The starting design was a nanobody modelled against thioredoxin from Sphingomonas. It lay with its CDR3 along the target's surface loops, while CDR1 and CDR2 gathered around an exposed tryptophan and the framework leaned on a neighbouring helix. Structures and outcomes were all computed rather than measured, with each binding change reflecting how a predictive model judged that variant's interface.

The target sequence: MTDLRDDEDFAALLAAAGDVPVVIDFWAPWCVPCKTMTPLAEALAADFAESTHFVKVDIDAAPELAARFGVRGVPTFLRLENGSETARLTGLTTRTRLAALFEGDAA

The starting nanobody, numbered sequentially along the chain: EVQLLESGGGLVQPGGSLRLSCAASGRTFSLDRLAWFRQAPGKERELVSEILMFGPLNYADSVKGRFTISRDNSKNTLYLQMNSLKPEDTAVYYCNATIDKPPGYMFYWGQGTLVTVSS

Backbone model:
Amino acid sequence: MTDLRDDEDFAALLAAAGDVPVVIDFWAPWCVPCKTMTPLAEALAADFAESTHFVKVDIDAAPELAARFGVRGVPTFLRLENGSETARLTGLTTRTRLAALFEGDAA
Amino acid sequence: EVQLLESGGGLVQPGGSLRLSCAASGRTFSLDRLAWFRQAPGKERELVSEILMFGPLNYADSVKGRFTISRDNSKNTLYLQMNSLKPEDTAVYYCNATIDKPPGYMFYWGQGTLVTVSS
Repeated sequence: MTDLRDDEDFAALLAAAGDVPVVIDFWAPWCVPCKTMTPLAEALAADFAESTHFVKVDIDAAPELAARFGVRGVPTFLRLENGSETARLTGLTTRTRLAALFEGDAA
Repeated sequence: EVQLLESGGGLVQPGGSLRLSCAASGRTFSLDRLAWFRQAPGKERELVSEILMFGPLNYADSVKGRFTISRDNSKNTLYLQMNSLKPEDTAVYYCNATIDKPPGYMFYWGQGTLVTVSS
């Protein structure tokens, strides 16, 4: 899995995704809750691979990209539809809530 | 609310030294991840050095042996001692602090301090 590193990576992702929703996992190597949540997100990404793209952003490697989306904490998961944010979850959360993000029914 | 204020930047000749400070208000540094980042003109912001939670220090390869990160918890202040400065070290330097704020972490940035290394 390759993390997005800059605006060029993000533009390429949006071009490739078209109408397909994108879920972004904002994380950091020192973030303990991220180590719990990322494997769950990766498993859900595999389950929804036909309908959803999944990418990650290391906030230390790409601080400007995190700032672009107003991310001020980790873990943070965003759902984008056609380049626009439609949902976000911040902090340690449940598998059920995270699955809803991949489905498009996030609370 | 945590606020970070950098100081100590300025103009210095190649081979010179500067000491940057980052003073925090609203919270102590005792358990936080602390870091210095820099952004050179036309480049992306990059990690320069960090103190991880509970102790480990890390440095970017380009600054190892020249820069030293430290903290003084009694003054709630993070430092970056920069020795043997080179023109390539010219950048705005930013302090970054990460606070354990369950159910995750929150991070905060200072305003930046400019370091210019030029003849």

The tryptophan was target W30, surrounded by binder R33, L52, M53, T98 and Y105. Binder R33 also formed a salt bridge with target D60, and the CDR3 backbone was hydrogen-bonded to the target backbone at R72, V74 and L92.

The first design carried M106->L, replacing a CDR3 methionine that rested against target R72. With this mutation, the binder's engagement with the target was predicted to be impaired, so the starting design remained the parent, the design on which further mutations were made. Leucine only grazed target R72 and G73, perhaps because its shorter, branched side chain could not follow the arginine as a flexible methionine could.

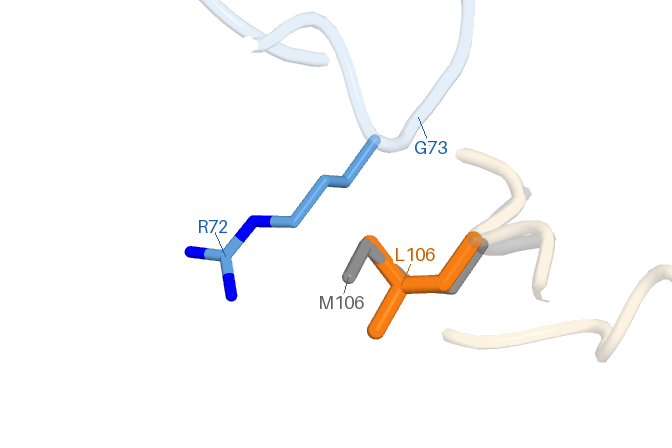
M106->L is shown beside target R72 and G73, with the old side chain gray, the new one orange and target residues blue. The close-ups each come from a single predicted structure, whose polar contacts are dashed; the text goes by what most predictions agree on, which may be fewer bonds.

Next came R33->Y/G104->T/Y105->W/F107->W. Binder R33 had held target W30 and D60, and G104 had brushed target P33, V74 and P75. Binder Y105 had covered target W30, C31 and P33, while F107 lay against target I59 and V71 through G73. These mutations strongly disfavored predicted binding and were dropped. The model could not place the binder reliably. Loss of the salt bridge and crowding by larger side chains were both plausible causes.

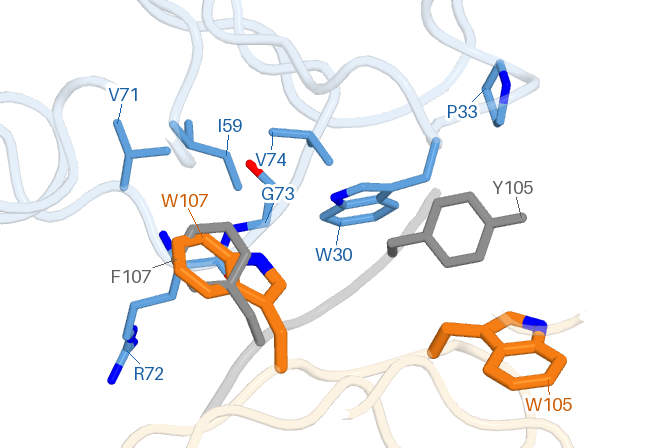
F107->W and Y105->W are overlaid on the parent complex, with target W30, P33, I59 and V71 through V74.

R33->F/P103->S/G104->Q/Y105->R revisited three of those positions and added binder P103, which had sat against target G91 and L92. The set was a large loss for predicted binding, and the parent stayed. No dependable arrangement of the complex emerged. Phenylalanine could not pair with the charge on target D60, although any of the CDR3 mutations might also have contributed.

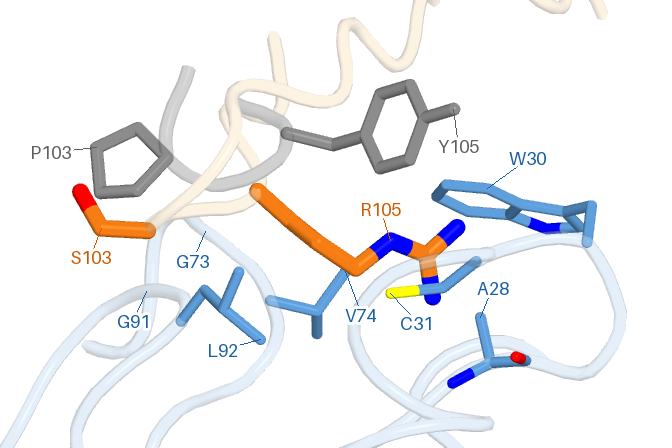
Y105->R and P103->S are overlaid on the parent complex, near target W30, C31, V74, G91 and L92.

P103->N changed that proline alone, where the binder backbone bonded to target L92. Once the binder took on asparagine, its engagement was expected to be enhanced, and this design became the parent. N103 kept the same hydrogen bond and the same contacts with target G91 and L92, so the contacts did not explain the gain. Removing the proline ring may have let the loop settle more comfortably.

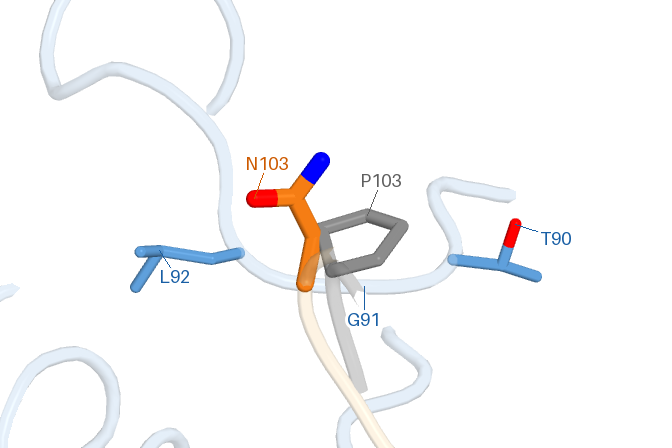
P103->N is shown against target T90, G91 and L92.

On that parent came L52->Y/T98->A/D100->L/Y105->G. Binder L52, T98 and Y105 had all touched target W30, whereas D100 had no lasting partner. The combination favored binding in the model, and all four mutations were carried forward.

Binder L100 now met target W30, A98 stayed against it and Y52 touched it lightly. G105 gave up the tyrosine's packing but retained the backbone bond to target V74, and binder F107 gained contact with target W30 and A66. In the framework, Q39 lost a hydrogen bond to target E64, while binder E44 traded proximity to the target's acidic D6 and E64 for a salt bridge with its R5. A less crowded, more hydrophobic setting for the tryptophan may have helped, but no single mutation could take the credit.

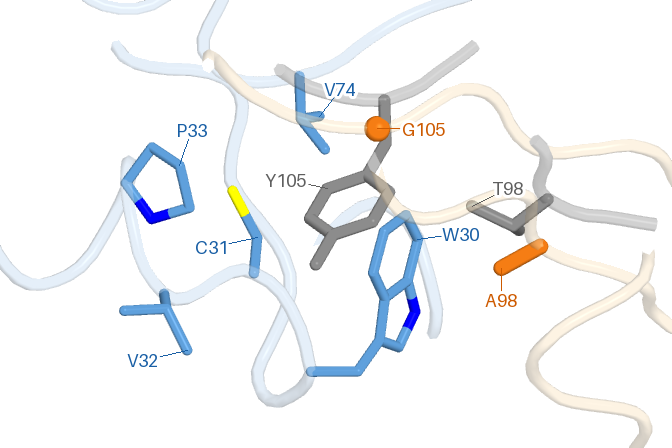
Y105->G and T98->A are shown with target W30, C31, V32, P33 and V74.

F107->Y added a hydroxyl to a binder ring nestled among target W30, I59, A66 and V71 through V74. It was a loss for predicted binding and was not kept. Tyrosine made a new hydrogen bond to the backbone of target V71, yet lost close packing with A66, V71 and V74. That bond apparently did not repay the cost of fitting a polar group into a largely nonpolar pocket.

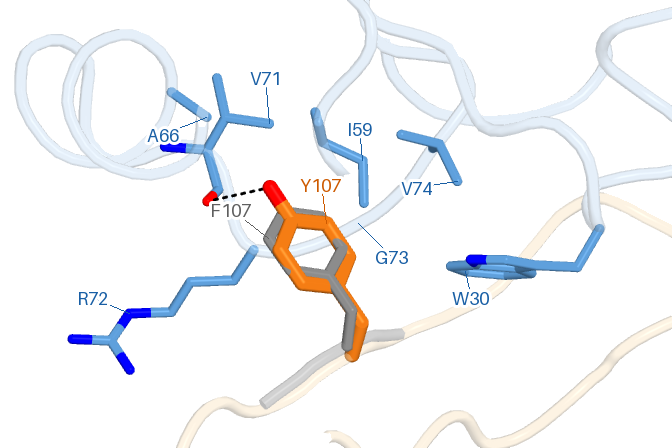
F107->Y is shown among target W30, I59, A66 and V71 through V74.

F29->S altered a CDR1 residue with no persistent target contact. With serine there, engagement was predicted to be preserved, and the parent was retained. Serine also stayed clear of the target, which probably explained the indifference, although binder Y52 settled more closely on target W30.

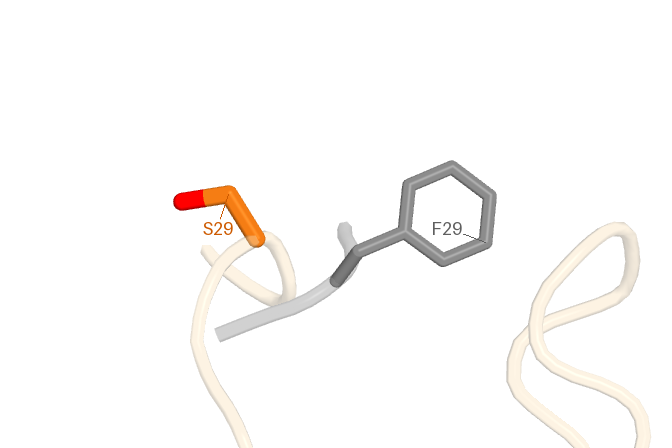
F29->S is shown on the binder, with no target residue near enough to draw.

P102->T/F107->M changed a binder proline that skimmed target P33, together with the phenylalanine in the pocket. The pair heavily disfavored modelled binding and was discarded. T102 made only glancing contacts. M107 kept target W30, I59 and the backbone bond to R72, but lost packing against A66 and V71 through V74. Binder E44 also lost its salt bridge. A flexible chain seemed a poor substitute for the broad ring, though it was not tested alone.

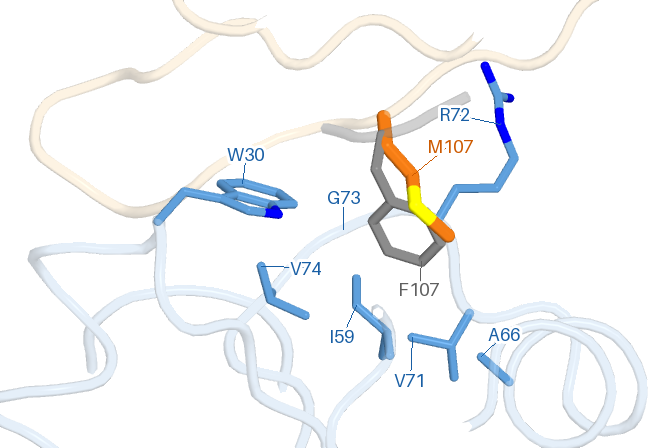
F107->M is shown with target W30, I59, A66 and V71 through V74.

R33->Y/Y52->S/N96->I/N103->H spanned all three CDRs. Binder R33 had paired with target D60, Y52 and N96 had lightly touched target W30 and D60 respectively, and N103 had bonded to the backbone of target L92. This was a large computed loss for binding, leaving the parent in place. The binder's position became too uncertain to read contacts from. As in the earlier designs that could not be placed, R33 had been removed, which cast suspicion on that mutation.

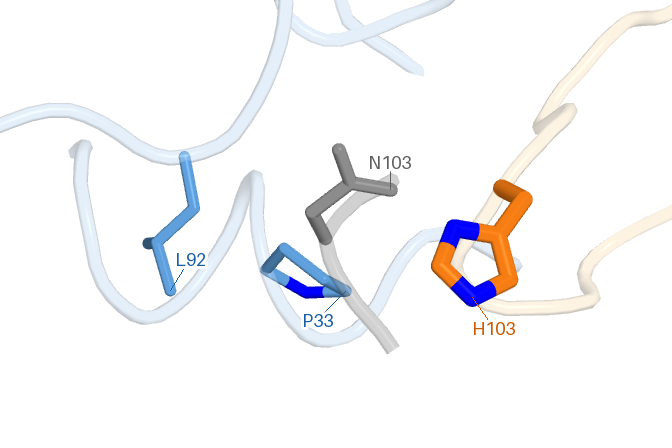
N103->H is overlaid on the parent complex beside target P33 and L92.

A98->L/M106->W enlarged two binder residues, the alanine against target W30 and the methionine against target R72. With both in place, the binder was expected to engage less well, and neither was kept. L98 still touched target W30, but binder R33 no longer did, and W106 lay on target G73 instead of R72. The salt bridge from binder E44 and the contact of binder W109 with target D60 also disappeared. The extra bulk may have nudged neighbouring residues out of position.

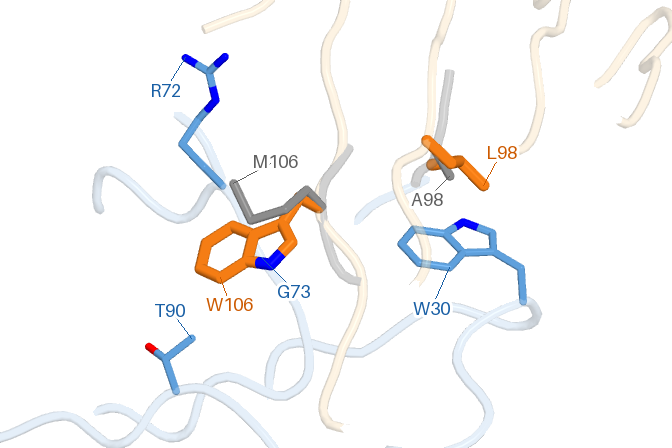
M106->W and A98->L are shown with target W30, R72, G73 and T90.

N103->Y/G104->I/M106->L/F107->A reworked the CDR3 stretch that ran from target L92, past P33 and P75, to R72 and the pocket beside I59. Together these mutations had a roughly neutral influence on predicted binding, so the parent stayed. A107 kept only target W30 and the backbone bond to R72, and L106 made faint contacts. However, binder Y103 pressed on target L92, I104 reached target G73 and G91, and binder Y108 picked up target R72. Those additions may have offset the emptied pocket.

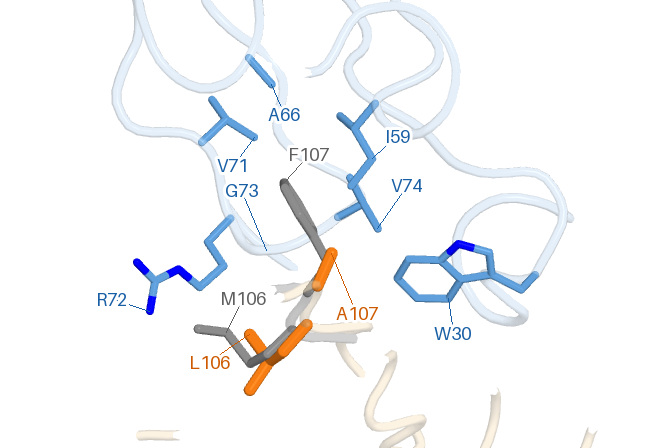
F107->A and M106->L are shown with target W30, I59, A66 and V71 through V74.

I99->V/N103->Y/M106->L/F107->I again changed the binder residues facing target L92, R72 and the pocket, along with I99, which had no stable contact. This set was a large loss for modelled binding and was set aside. Y103 and L106 behaved as before, and V99 stayed off the target. I107 touched target W30, I59, D60 and R72 but missed A66, V71, G73 and V74. Its branched shape may have fitted poorly, and this time there was no binder I104 to compensate.

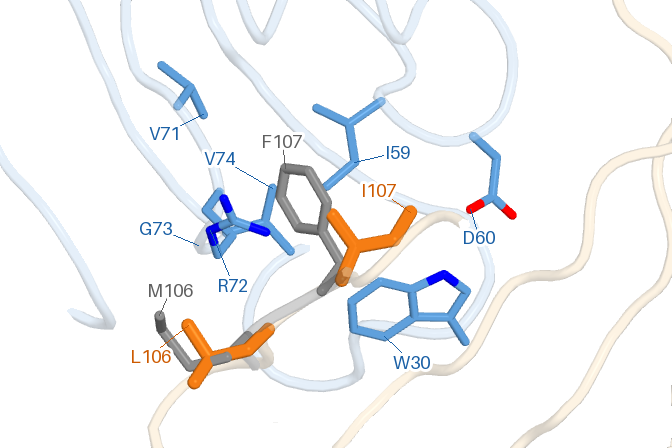
F107->I and M106->L are shown with target W30, I59, D60 and V71 through V74.

R33->S changed only the binder arginine that lay on target W30 and paired with D60. With this mutation, engagement was predicted to be severely impaired, and arginine was retained. The model found no convincing way to seat the binder. Here the effect belonged to one position, and the likely reason was that serine had neither the length to cover the tryptophan nor the charge to meet the aspartate.

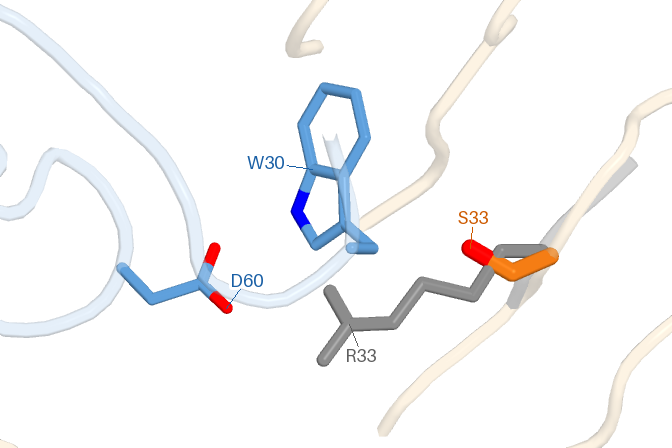
R33->S is overlaid on the parent complex with target W30 and D60.

F107->I replaced just the binder ring in the pocket between target I59 and V71 through V74. On its own, it strongly disfavored predicted binding and was not adopted. Isoleucine kept the backbone bond to target R72 and touched D60, but again lost A66, V71, G73 and V74. This mutation could therefore have accounted for the earlier loss in combination. Hydrophobicity alone seemed insufficient here, with reach and shape also mattering.

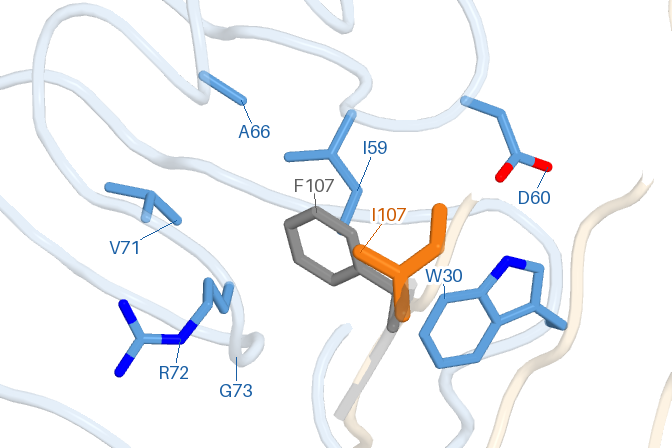
F107->I is shown among target W30, I59, D60, A66, V71, R72 and G73.

D32->Y/G104->I changed a CDR1 aspartate with no regular partner and a CDR3 glycine that hovered near target C31, P33, V74 and P75. The pair was a gain for predicted binding and became the parent. I104 lay against target G73 and G91, while Y32 brushed target W30. Binder Y52 closed onto target W30, N103 onto target L92, and L100 shifted from target W30 to V32. Glycines leave the backbone exposed, so isoleucine plausibly filled open space over the target, although its contribution was not separated from that of Y32.

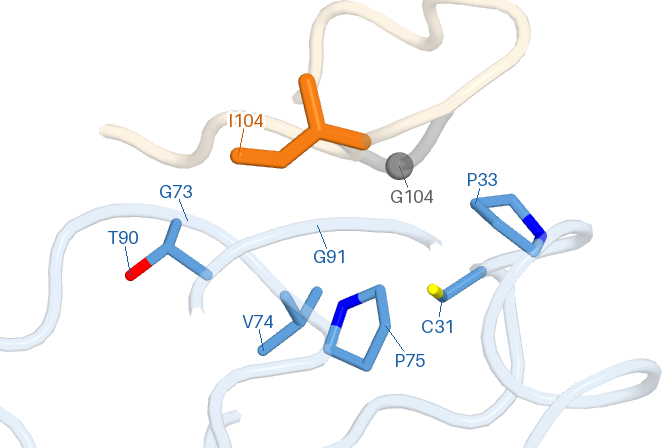
G104->I is shown with target C31, P33, G73, V74, P75, T90 and G91.

A98->K/G105->Y replaced the binder alanine beside target W30 and the glycine bonded to target V74. With these mutations, the binder's engagement was expected to be greatly impaired, and the parent stood. No trustworthy placement was obtained. Lysine may have forced bulk and charge against the tryptophan, close to binder R33. Tyrosine had been accommodated at position 105 in the starting design, but might no longer have fitted the remodelled loop.

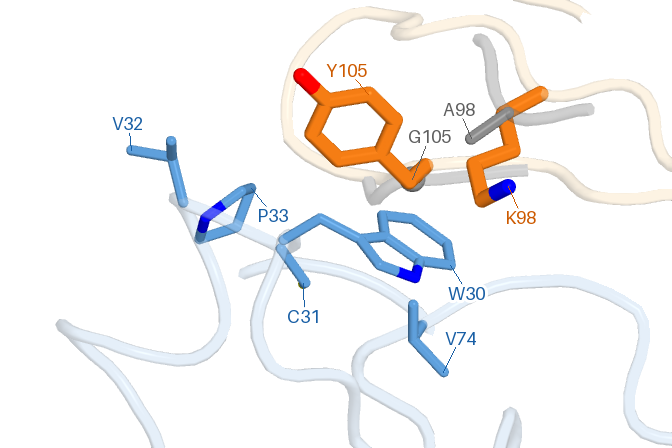
G105->Y and A98->K are overlaid on the parent complex with target W30, C31, V32, P33 and V74.

The best design overall thus carried D32->Y/L52->Y/T98->A/D100->L/P103->N/G104->I/Y105->G. Its interface was modelled with confidence, and its predicted binding was far better than that of the starting design.

Its sequence: EVQLLESGGGLVQPGGSLRLSCAASGRTFSLYRLAWFRQAPGKERELVSEIYMFGPLNYADSVKGRFTISRDNSKNTLYLQMNSLKPEDTAVYYCNAAILKPNIGMFYWGQGTLVTVSS

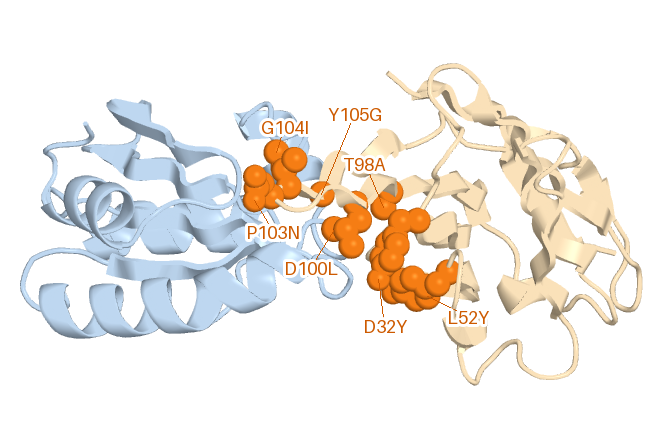
The whole final complex is shown with the target pale blue, the binder pale orange and the side chains that differ from the start as orange spheres.

So what did this target want from a binder? The predictions favored an arginine at binder position 33, lying on target W30 and pairing with D60, and every design without it fared far worse. They favored phenylalanine at 107 for the pocket by target I59 and V71 through G73, and a flexible methionine at 106 along target R72. Beneath those side chains, the binder backbone at 103, 105 and 107 bonded to target L92, V74 and R72, with asparagine preferred to proline at 103.

Other preferences emerged only in combinations: small residues at binder 98 and 105, tyrosines at 32 and 52 near target W30, leucine at 100 against target V32, and isoleucine at 104 over target G73 and G91. The predictions argued against removing the arginine, swapping the methionine for leucine, or putting tyrosine or isoleucine at 107, where alanine was tolerated in a design that made new contacts elsewhere. They also disfavored the combinations that placed methionine at 107 or crowded target W30 with a larger residue at binder 98.